How can an antibody grip a surface where charged side chains, exposed backbone and small hydrophobic patches lie side by side? This site on the acetoin utilization protein AcuB poses that problem: polar groups that give up water need new partners, while nonpolar ones need a close fit.

The target sequence is: MEQEVNVESIMSRRLVTVGFDDTLTTVKEIFDQANFHHLLVVEDGKLRGVVSDRDLLRAMSPFIGSNVENARDLATLNKRVHQIMSRQPLTLPPEATIADAIALFLANNISCIPIVAPTFEPVGIVSWRDILRAIADDKTADPEPAALGGPVEPEEPVQR

The starting antibody Fv is: VH: QVQLVQSGAEVVKPGASVKVSCKASGYTGRNHYTHWVRQAPGQGLEWIGSINAFRGEINYAQKFQGRATLTVDTSISTAYMELSRLRSDDTAVYYCTRDLFKDYGYMAVWGKGTTVTVSS VL: DIVMTQTPLSLSVTPGQPASISCKSSQSLLYFNSNPYFSWYLQKPGQSPQSLIYKVSNRVSGVPDRFSGSGSGTDFTLKISRVEAEDVGVYYCGQEHLNTLTFGSGTKVEIK

Folding the sequences together gives this model.
């Protein structure tokens, strides 16, 4: 059941995006204010890459915000998104299944999968947590949209 | 085609709590945000918070943090907003509203509102 | 929180004439390649609010093309090319930034 569910139904649609020439200052402000781990890099309405909070940490000085911070440390935040982003991100279409997403995660060292329209416009993002939520939700038997008309049986949550 | 049906008007005393319900019909999926917005008499719109039960995300406006509680009963497609320690300035119409599944960030469907009157 | 400042607070318009409502945010809005989650709403007398414009300039289905939205950065505008009697009500801008939603104070539009 869960493996035939489309990624569209479980993905986050709250996309926060940056462009090539945005600075790491902007990226840091976004990550500091929110609980997400990835930003999509978009130019001309098309997905061009992904920046993770880990990518930011690798690129910025560890002394920023400390009492030994200097101008050289602060200058690391003047780097541009295109200089640190992951290019050619692995993606899926909205109609791909959870099984497709699991296979992509297992075969690759990635932490998220952007979901893109045929135009390469990003429409969502899927993480391992989204997949785990879908699995947990299925065991609690929540009713899905009734296009199929079948009954949905509640189940107790499985601790993992 | 989605409709949001809210519970009926409430008259409550200061210091009490009220729980307003919002039942969705026409679409019963869980991966969406339901927002609660209130409007005091003669005043503008004031956001209370939002909830997405599928993602486990609950957000409150700072003014309502600690007084408002948002929940969802997914088995009956019903969202709830509970407001505690009511004061006379909590007298308002309380709306539930919900974004479309496809287009986060705008409120496409609005309930008709639930009038809550706080009176001694 | 981002503060949304609407001007004017009220507007009296002769039928058939244009109207323009301004909304200014306290900081730049950043979503999806400069298309922030910024919307316009109308509340007609005695009704629930209804959405008019989303993502700055997209009309909700069924909204007449006399309504147009524009803006970027901190400055956003709703224009009505020819105000009709049915357009009377209070107009609100609203925005969502990092899971926090704020509204402007409203602009009351009346017919002279």
């Amino acid at each position: 059941m869960e493996q035939e569910v489309n990624v569209e139904s479980i993905m986050s649609r709250r996309l926060v995006t940056v462009g090539f020439d945005d600075t790491l200052t902007t990226v840091k402000e976004i990550f500091d204010q929110a609980n997400f781990h990835h930003l999509l890099v978009v130019e001309d309405g098309k997905l061009r890459g992904v920046v993770s909070d880990r990518d930011l940490l690798r690129a910025m000085s560890p002394f920023i915000g400390s009492n030994v911070e200097n101008a050289r440390d602060l200058a690391t935040l003047n780097k541009r998104v295109h200089q640190i982003m992951s290019r050619q991100p692995l993606t899926l279409p909205p109609e791909a299944t959870i099984a497709d997403a699991i296979a992509l995660f297992l075969a690759n060292n990635i932490s998220c999968i952007p979901i893109v329209a045929p135009t390469f416009e990003p429409v969502g993002i899927v993480s391992w947590r989204d997949i785990l939520r879908a699995i947990a939700d299925d065991k609690t038997a929540d009713p899905e949209p009734a296009a199929l008309g079948g009954p949905v049986e509640p189940e107790e949550p499985v601790q993992r | 085609q989605v409709q949001l049906v809210q519970s009926g008007a409430e008259v409550v005393k200061p210091g009490a709590s009220v729980k307003v319900s919002c039942k969705a019909s026409g679409y019963t999926g869980r991966n969406h945000y339901t927002h609660w917005v209130r409007q005091a008499p003669g005043q503008g719109l004031e956001w209370i918070g939002s909830i997405n039960a599928f993602r486990g995300e609950i957000n409150y406006a700072q003014k309502f943090q600690g007084r408002a509680t948002l929940t969802v009963d997914t088995s009956i497609s019903t969202a709830y907003m509970e407001l505690s320690r009511l004061r006379s300035d909590d007298t308002a119409v309380y709306y539930c509203t919900r974004d479309l599944f496809k287009d986060y960030g705008y409120m496409a469907v609005w309930g008709k509102g639930t009038t809550v009157t706080v009176s001694s | 929180d981002i503060v949304m400042t609407q001007t004017p607070l009220s507007l009296s318009v002769t039928p058939g004439q244009p109207a323009s409502i301004s909304c200014k945010s306290s900081q730049s809005l950043l979503y999806f390649n400069s298309n922030p989650y910024f919307s316009w709403y109308l509340q007609k007398p005695g009704q629930s609010p209804q959405s008019l414009i989303y993502k700055v300039s997209n009309r909700v289905s069924g909204v007449p093309d006399r309504f147009s939205g524009s803006g970027s950065g901190t400055d956003f505008t709703l224009k009505i090319s020819r105000v009709e009697a049915e357009d009377v009500g209070v107009y609100y801008c609203g925005q969502e930034h990092l899971n926090t939603l704020t509204f402007g104070s409203g602009t009351k539009v009346e017919i002279k």

All structures and binding effects described here are predictions, not measurements. Binder residues carry HC (heavy chain) or LC (light chain), and unprefixed residues belong to the target. Numbering runs sequentially along each chain. Each trial is compared with the working design, the best so far.

## Trial 1: HC position 31

Problem: What does HC N31S do in CDR-H1?

Solution: It is predicted to destabilize the complex greatly and is dropped. The asparagine hydrogen-bonds to the backbone of S9 and M11. Serine may be too short to do so, though the mutant cannot be placed reliably.

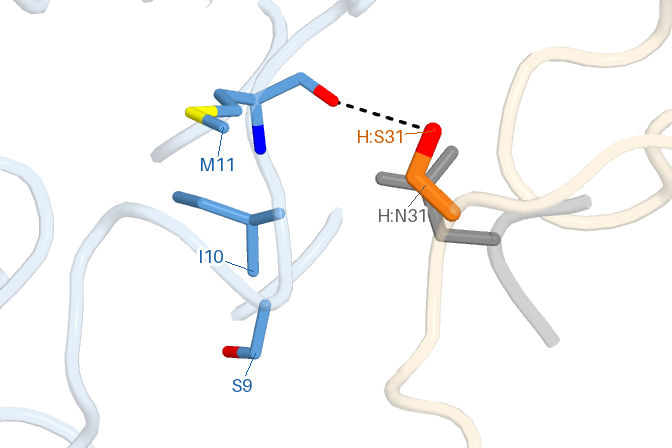
HC N31S is shown with the old side chain in gray, the new in orange, and target S9, I10 and M11 in blue. These views use one predicted model apiece and draw its polar contacts as dashes; the description keeps to bonds found in a majority of the models.

## Trial 2: HC position 101

Problem: How does HC F101A fare in CDR-H3?

Solution: It ranks far lower, so phenylalanine stays. That residue lies against E8, S9 and R13, and its backbone hydrogen-bonds to R13. Removing the ring probably leaves a gap, but the modelled placement is too uncertain to confirm this.

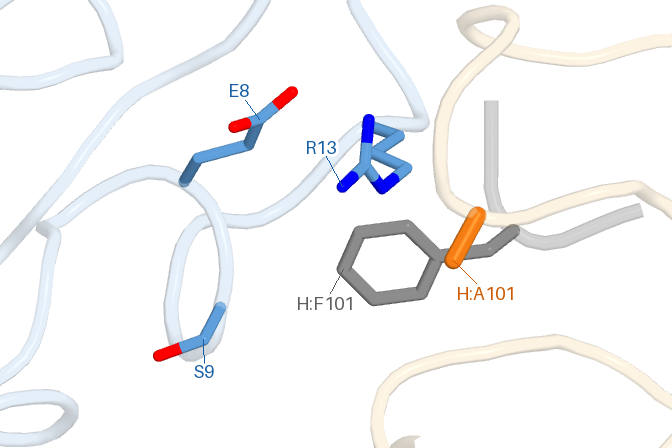
HC F101A appears with target E8, S9 and R13.

## Trial 3: LC positions 32 and 33

Problem: What follows from pairing LC F32H with LC N33A in CDR-L1?

Solution: Computed binding goes up, and both enter the working design. Phenylalanine rests on P122, whereas histidine packs against L15 and V16 and hydrogen-bonds to the L15 backbone. Alanine replaces a loosely engaged asparagine, contacts E121 and P122, and bonds to T17 through its backbone. The binder shifts, and HC F54 leaves R133. The new hydrogen bonds may explain the gain, but this trial cannot divide the credit.

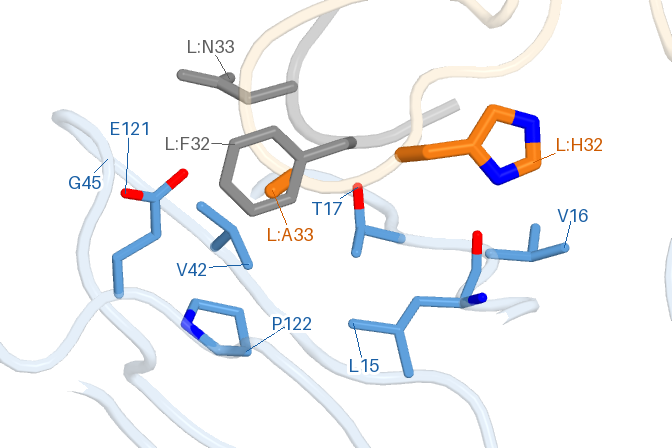
LC F32H and LC N33A appear with target L15, V16, T17, E121 and P122.

## Trial 4: HC positions 30 and 33

Problem: What happens with HC R30Y and HC Y33D in CDR-H1?

Solution: Computed binding goes down sharply, and neither is kept. Originally, the arginine forms a salt bridge with D137 and the tyrosine lies against R14. The mutations remove that positive charge and that ring, and either loss could matter. No dependable structure emerges to show new contacts.

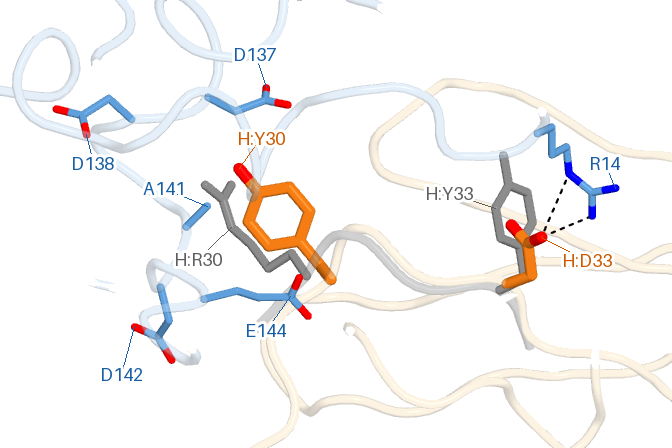
HC R30Y and HC Y33D appear with target residues including R14 and D137.

## Trial 5: HC position 54

Problem: How does CDR-H2 respond to HC F54L?

Solution: The mutant ranks lower and is set aside. Phenylalanine covers I10 and A134, while leucine only grazes S9, I10 and R133. As the binder moves, HC F101 also loses its packing against S9. Leucine is hydrophobic too, but seems to lack the reach.

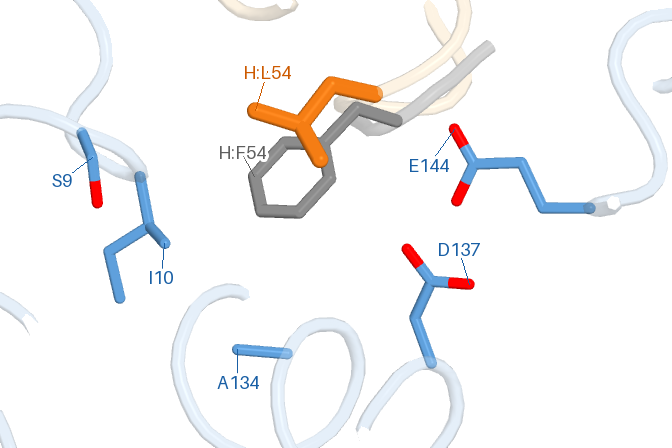
HC F54L appears with target S9, I10, A134 and D137.

## Trial 6: LC position 36

Problem: What is the effect of LC P36N in CDR-L1?

Solution: It is predicted to destabilize the complex, so proline remains. Neither residue touches the target consistently, yet the neighbors rearrange. LC Y31 loses a backbone bond with T17 and LC H32 releases L15, while LC Y31 gains T26 and LC Y37 bonds to L15. Proline's rigidity may hold the loop in shape.

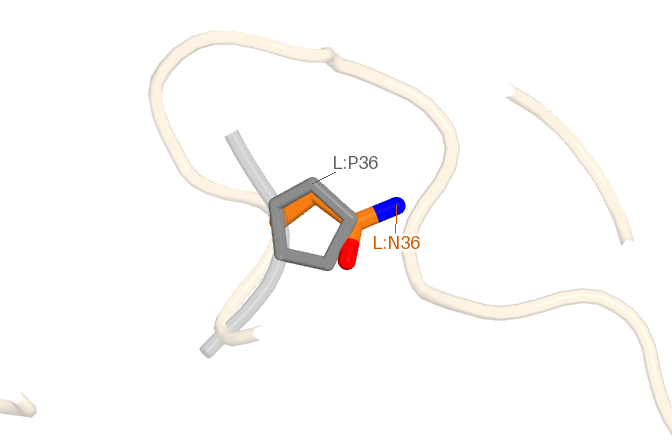
LC P36N appears with no target residue close enough to draw.

## Trial 7: LC position 32

Problem: What does the reversion LC H32F do alone?

Solution: Computed binding goes down, and histidine is retained. In a shifted complex, phenylalanine merely brushes L15 and T17, and its ring cannot replace the hydrogen bond to the L15 backbone. This isolates a contribution from histidine, plausibly its combination of packing and polarity.

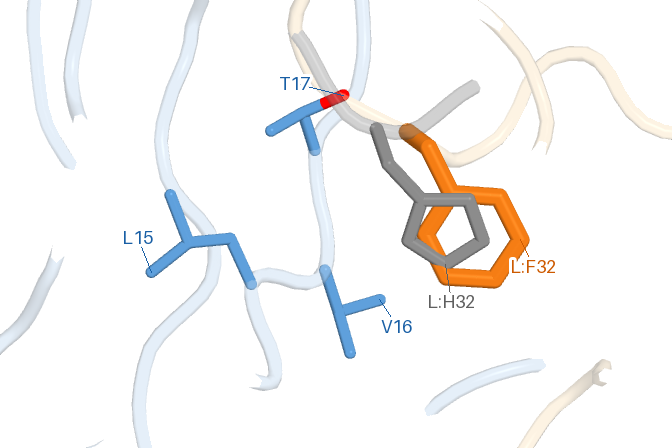
LC H32F appears with target L15, V16 and T17.

## Trial 8: HC position 54 and LC position 32

Problem: Where does HC F54R with LC H32N rank?

Solution: It ranks about level, leaving the working design unchanged. Arginine preserves the packing against I10 and A134 and adds a salt bridge to D137, while HC N31 and HC R55 gain contacts. Asparagine loses histidine's hold on L15 and V16, and its loop loses backbone bonds to T17. Gains on HC may offset losses on LC.

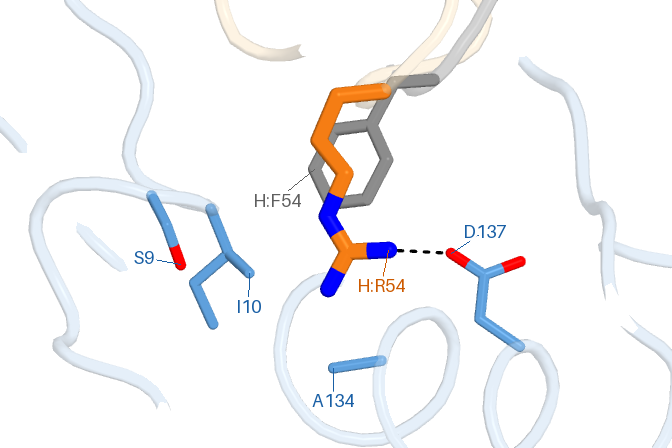
HC F54R appears with target S9, I10, A134 and D137.

## Trial 9: LC position 99

Problem: What does LC N99W do in CDR-L3?

Solution: It is predicted to stabilize the complex greatly and joins the working design. Asparagine touches and hydrogen-bonds to R14. Tryptophan gives up the bond but spreads across R14, V16 and F36, probably burying more nonpolar surface. The binder also resettles, so that HC N59 hydrogen-bonds to R14 and HC D99 forms a salt bridge with R13.

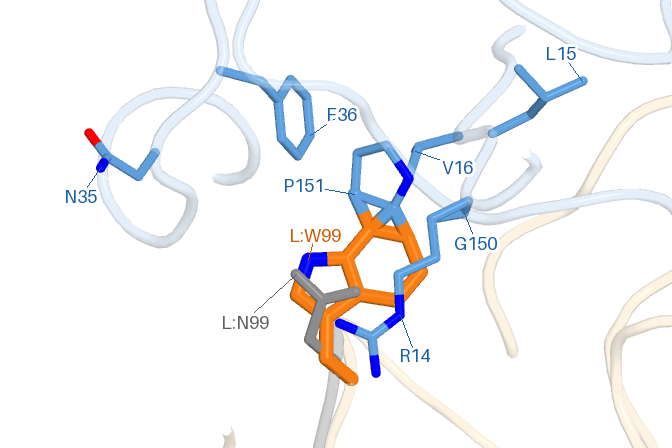
LC N99W appears with target residues including R14, V16 and F36.

## Trial 10: HC position 55

Problem: How does HC R55Y fare in CDR-H2?

Solution: It ranks far lower and is discarded. Arginine pairs with D130 and bonds to the I10 backbone, despite the positive R133 nearby. Tyrosine instead bonds to the S12 backbone and lies against S12 and R133. In the altered complex, HC E57, HC N59 and HC D99 lose polar links to R13 or R14. These losses apparently outweigh any relief from charge repulsion.

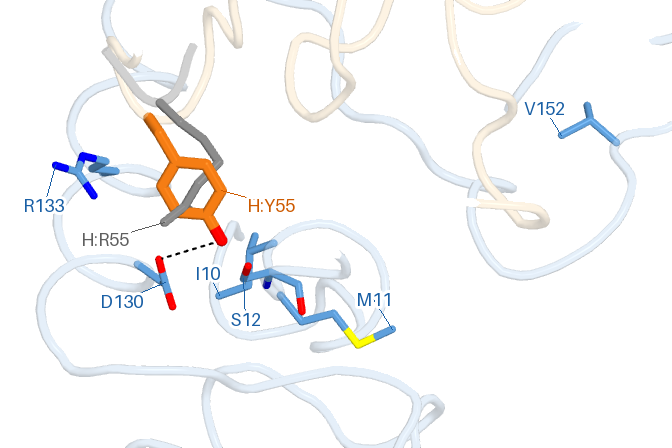
HC R55Y appears with target I10, S12, D130 and R133.

## Trial 11: HC position 31 and LC position 99

Problem: What results from combining HC N31S and LC W99N?

Solution: Computed binding goes down steeply, so the working design stands. Serine scarcely reaches S9 and loses the bonds to the S9 and M11 backbone. LC N99 recovers its hydrogen bond to R14 but lacks tryptophan's contacts with V16 and F36. The earlier single mutations suggest that both contribute.

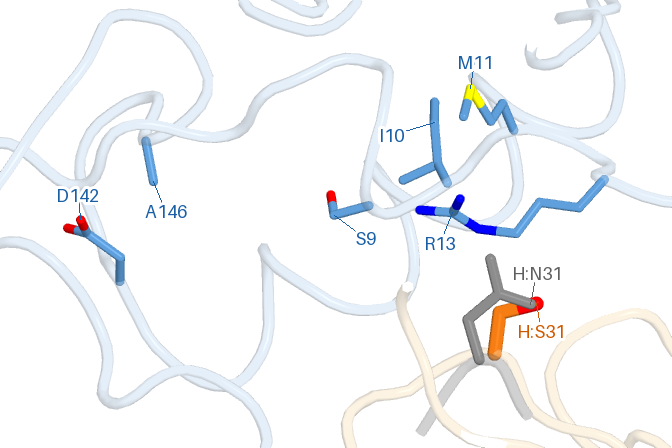
HC N31S appears with target S9, M11, R13 and D142.

## Trial 12: LC positions 31 and 34

Problem: How does CDR-L1 respond to LC Y31F with LC S34R?

Solution: The pair ranks lower and is not adopted. The backbone bonds from LC Y31 to T17 disappear, and phenylalanine only skims T26 and I30. Arginine trades serine's hydrogen bond to E121 for a salt bridge with E43. Neighbors lose packing against I30, L15 and E121, suggesting that one or both mutations displace the loop.

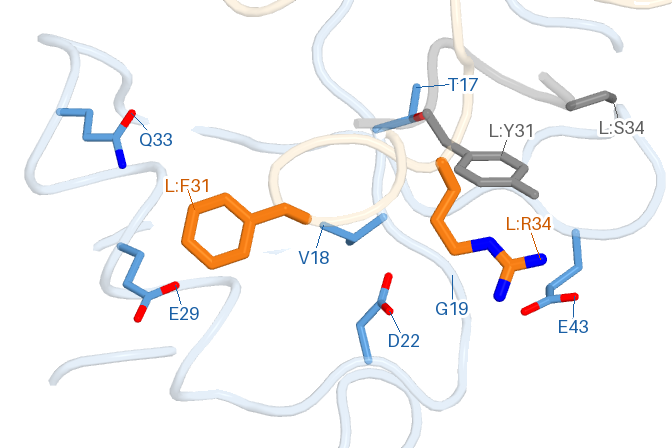
LC S34R and LC Y31F appear with target T17, Q33 and E43, with the old binder overlaid on the new pose.

## Trial 13: HC position 30 and LC position 33

Problem: What do HC R30K and LC A33N do together?

Solution: They are predicted to destabilize the complex, and both are dropped. Arginine engages D137 and T140, whereas lysine finds no lasting partner despite its equal charge. Asparagine just grazes V42, losing alanine's contacts with T17, E121 and P122, and neighboring CDR-L1 contacts go too. Either mutation could be responsible.

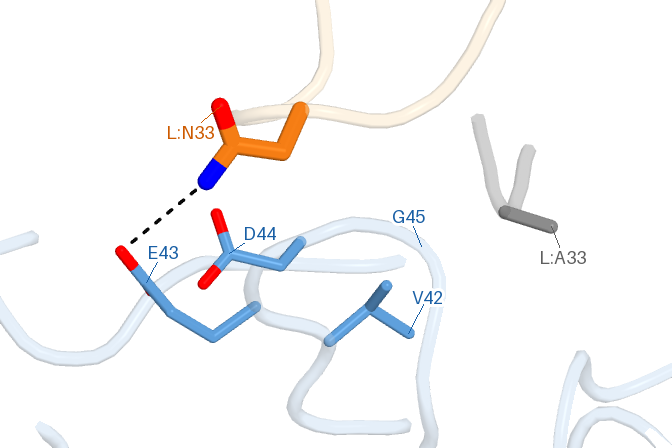
LC A33N appears with target V42, E43, D44 and G45, with the old binder overlaid on the new pose.

## Trial 14: LC position 34

Problem: What is the effect of LC S34F in CDR-L1?

Solution: Computed binding goes down, so serine stays. Phenylalanine settles against V42 and LC L98 gains V16, but the hydrogen bond to E121 is lost, along with neighboring packing against I30, L15 and E121. The same losses accompany LC S34R, which suggests that a small polar residue fits here better than a bulky one.

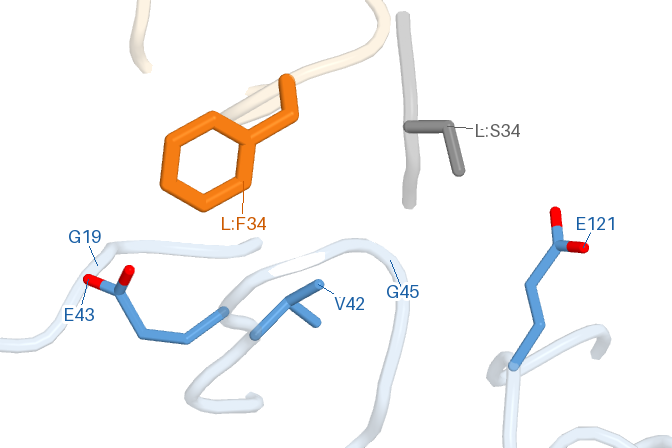
LC S34F appears with target V42, E43 and E121.

## The resulting design

The best design comes from trial 9. It carries LC F32H, LC N33A and LC N99W, ranks far higher than the start, and has a confidently predicted interface.

Its sequence is: VH: QVQLVQSGAEVVKPGASVKVSCKASGYTGRNHYTHWVRQAPGQGLEWIGSINAFRGEINYAQKFQGRATLTVDTSISTAYMELSRLRSDDTAVYYCTRDLFKDYGYMAVWGKGTTVTVSS VL: DIVMTQTPLSLSVTPGQPASISCKSSQSLLYHASNPYFSWYLQKPGQSPQSLIYKVSNRVSGVPDRFSGSGSGTDFTLKISRVEAEDVGVYYCGQEHLWTLTFGSGTKVEIK

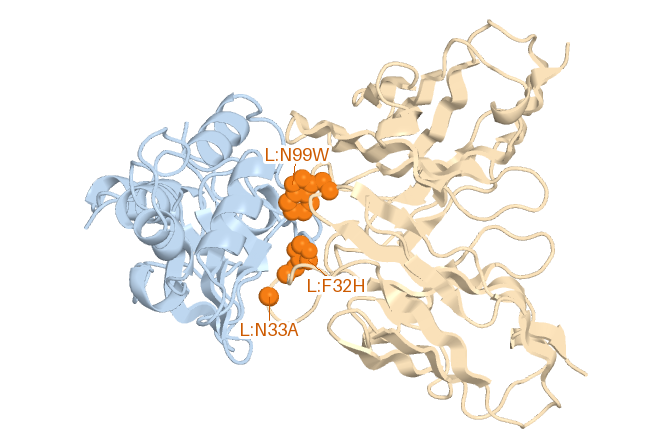
The whole final complex shows the target in pale blue, the binder in pale orange, and side chains that differ from the start as orange spheres.

## What does this target want from a binder?

Around R13 and R14, the predictions favor aromatic packing alongside acidic partners. LC W99 spans R14, V16 and F36, and HC F101 covers nearby E8 and S9. HC D99, HC E57 and LC E96 supply salt bridges, although no trial mutates them.

Along S9 to S12, they favor an amide at HC 31 to reach the backbone and an arginine at HC 55 that also pairs with D130. HC 54 appears to need enough reach to pack against I10, which phenylalanine and arginine both provide.

In CDR-L1, they favor a polar ring at LC 32, a small hydrogen-bonding residue at LC 34 and proline at LC 36. Support for LC Y31 and LC A33, as for HC R30 and HC Y33, comes only from paired mutations.

The predictions argue against shortening the side chains at HC 31, HC 54, HC 101 or LC 99, trading HC R55 for tyrosine, or adding bulk at LC 34, where a new contact comes at the cost of the loop's existing fit.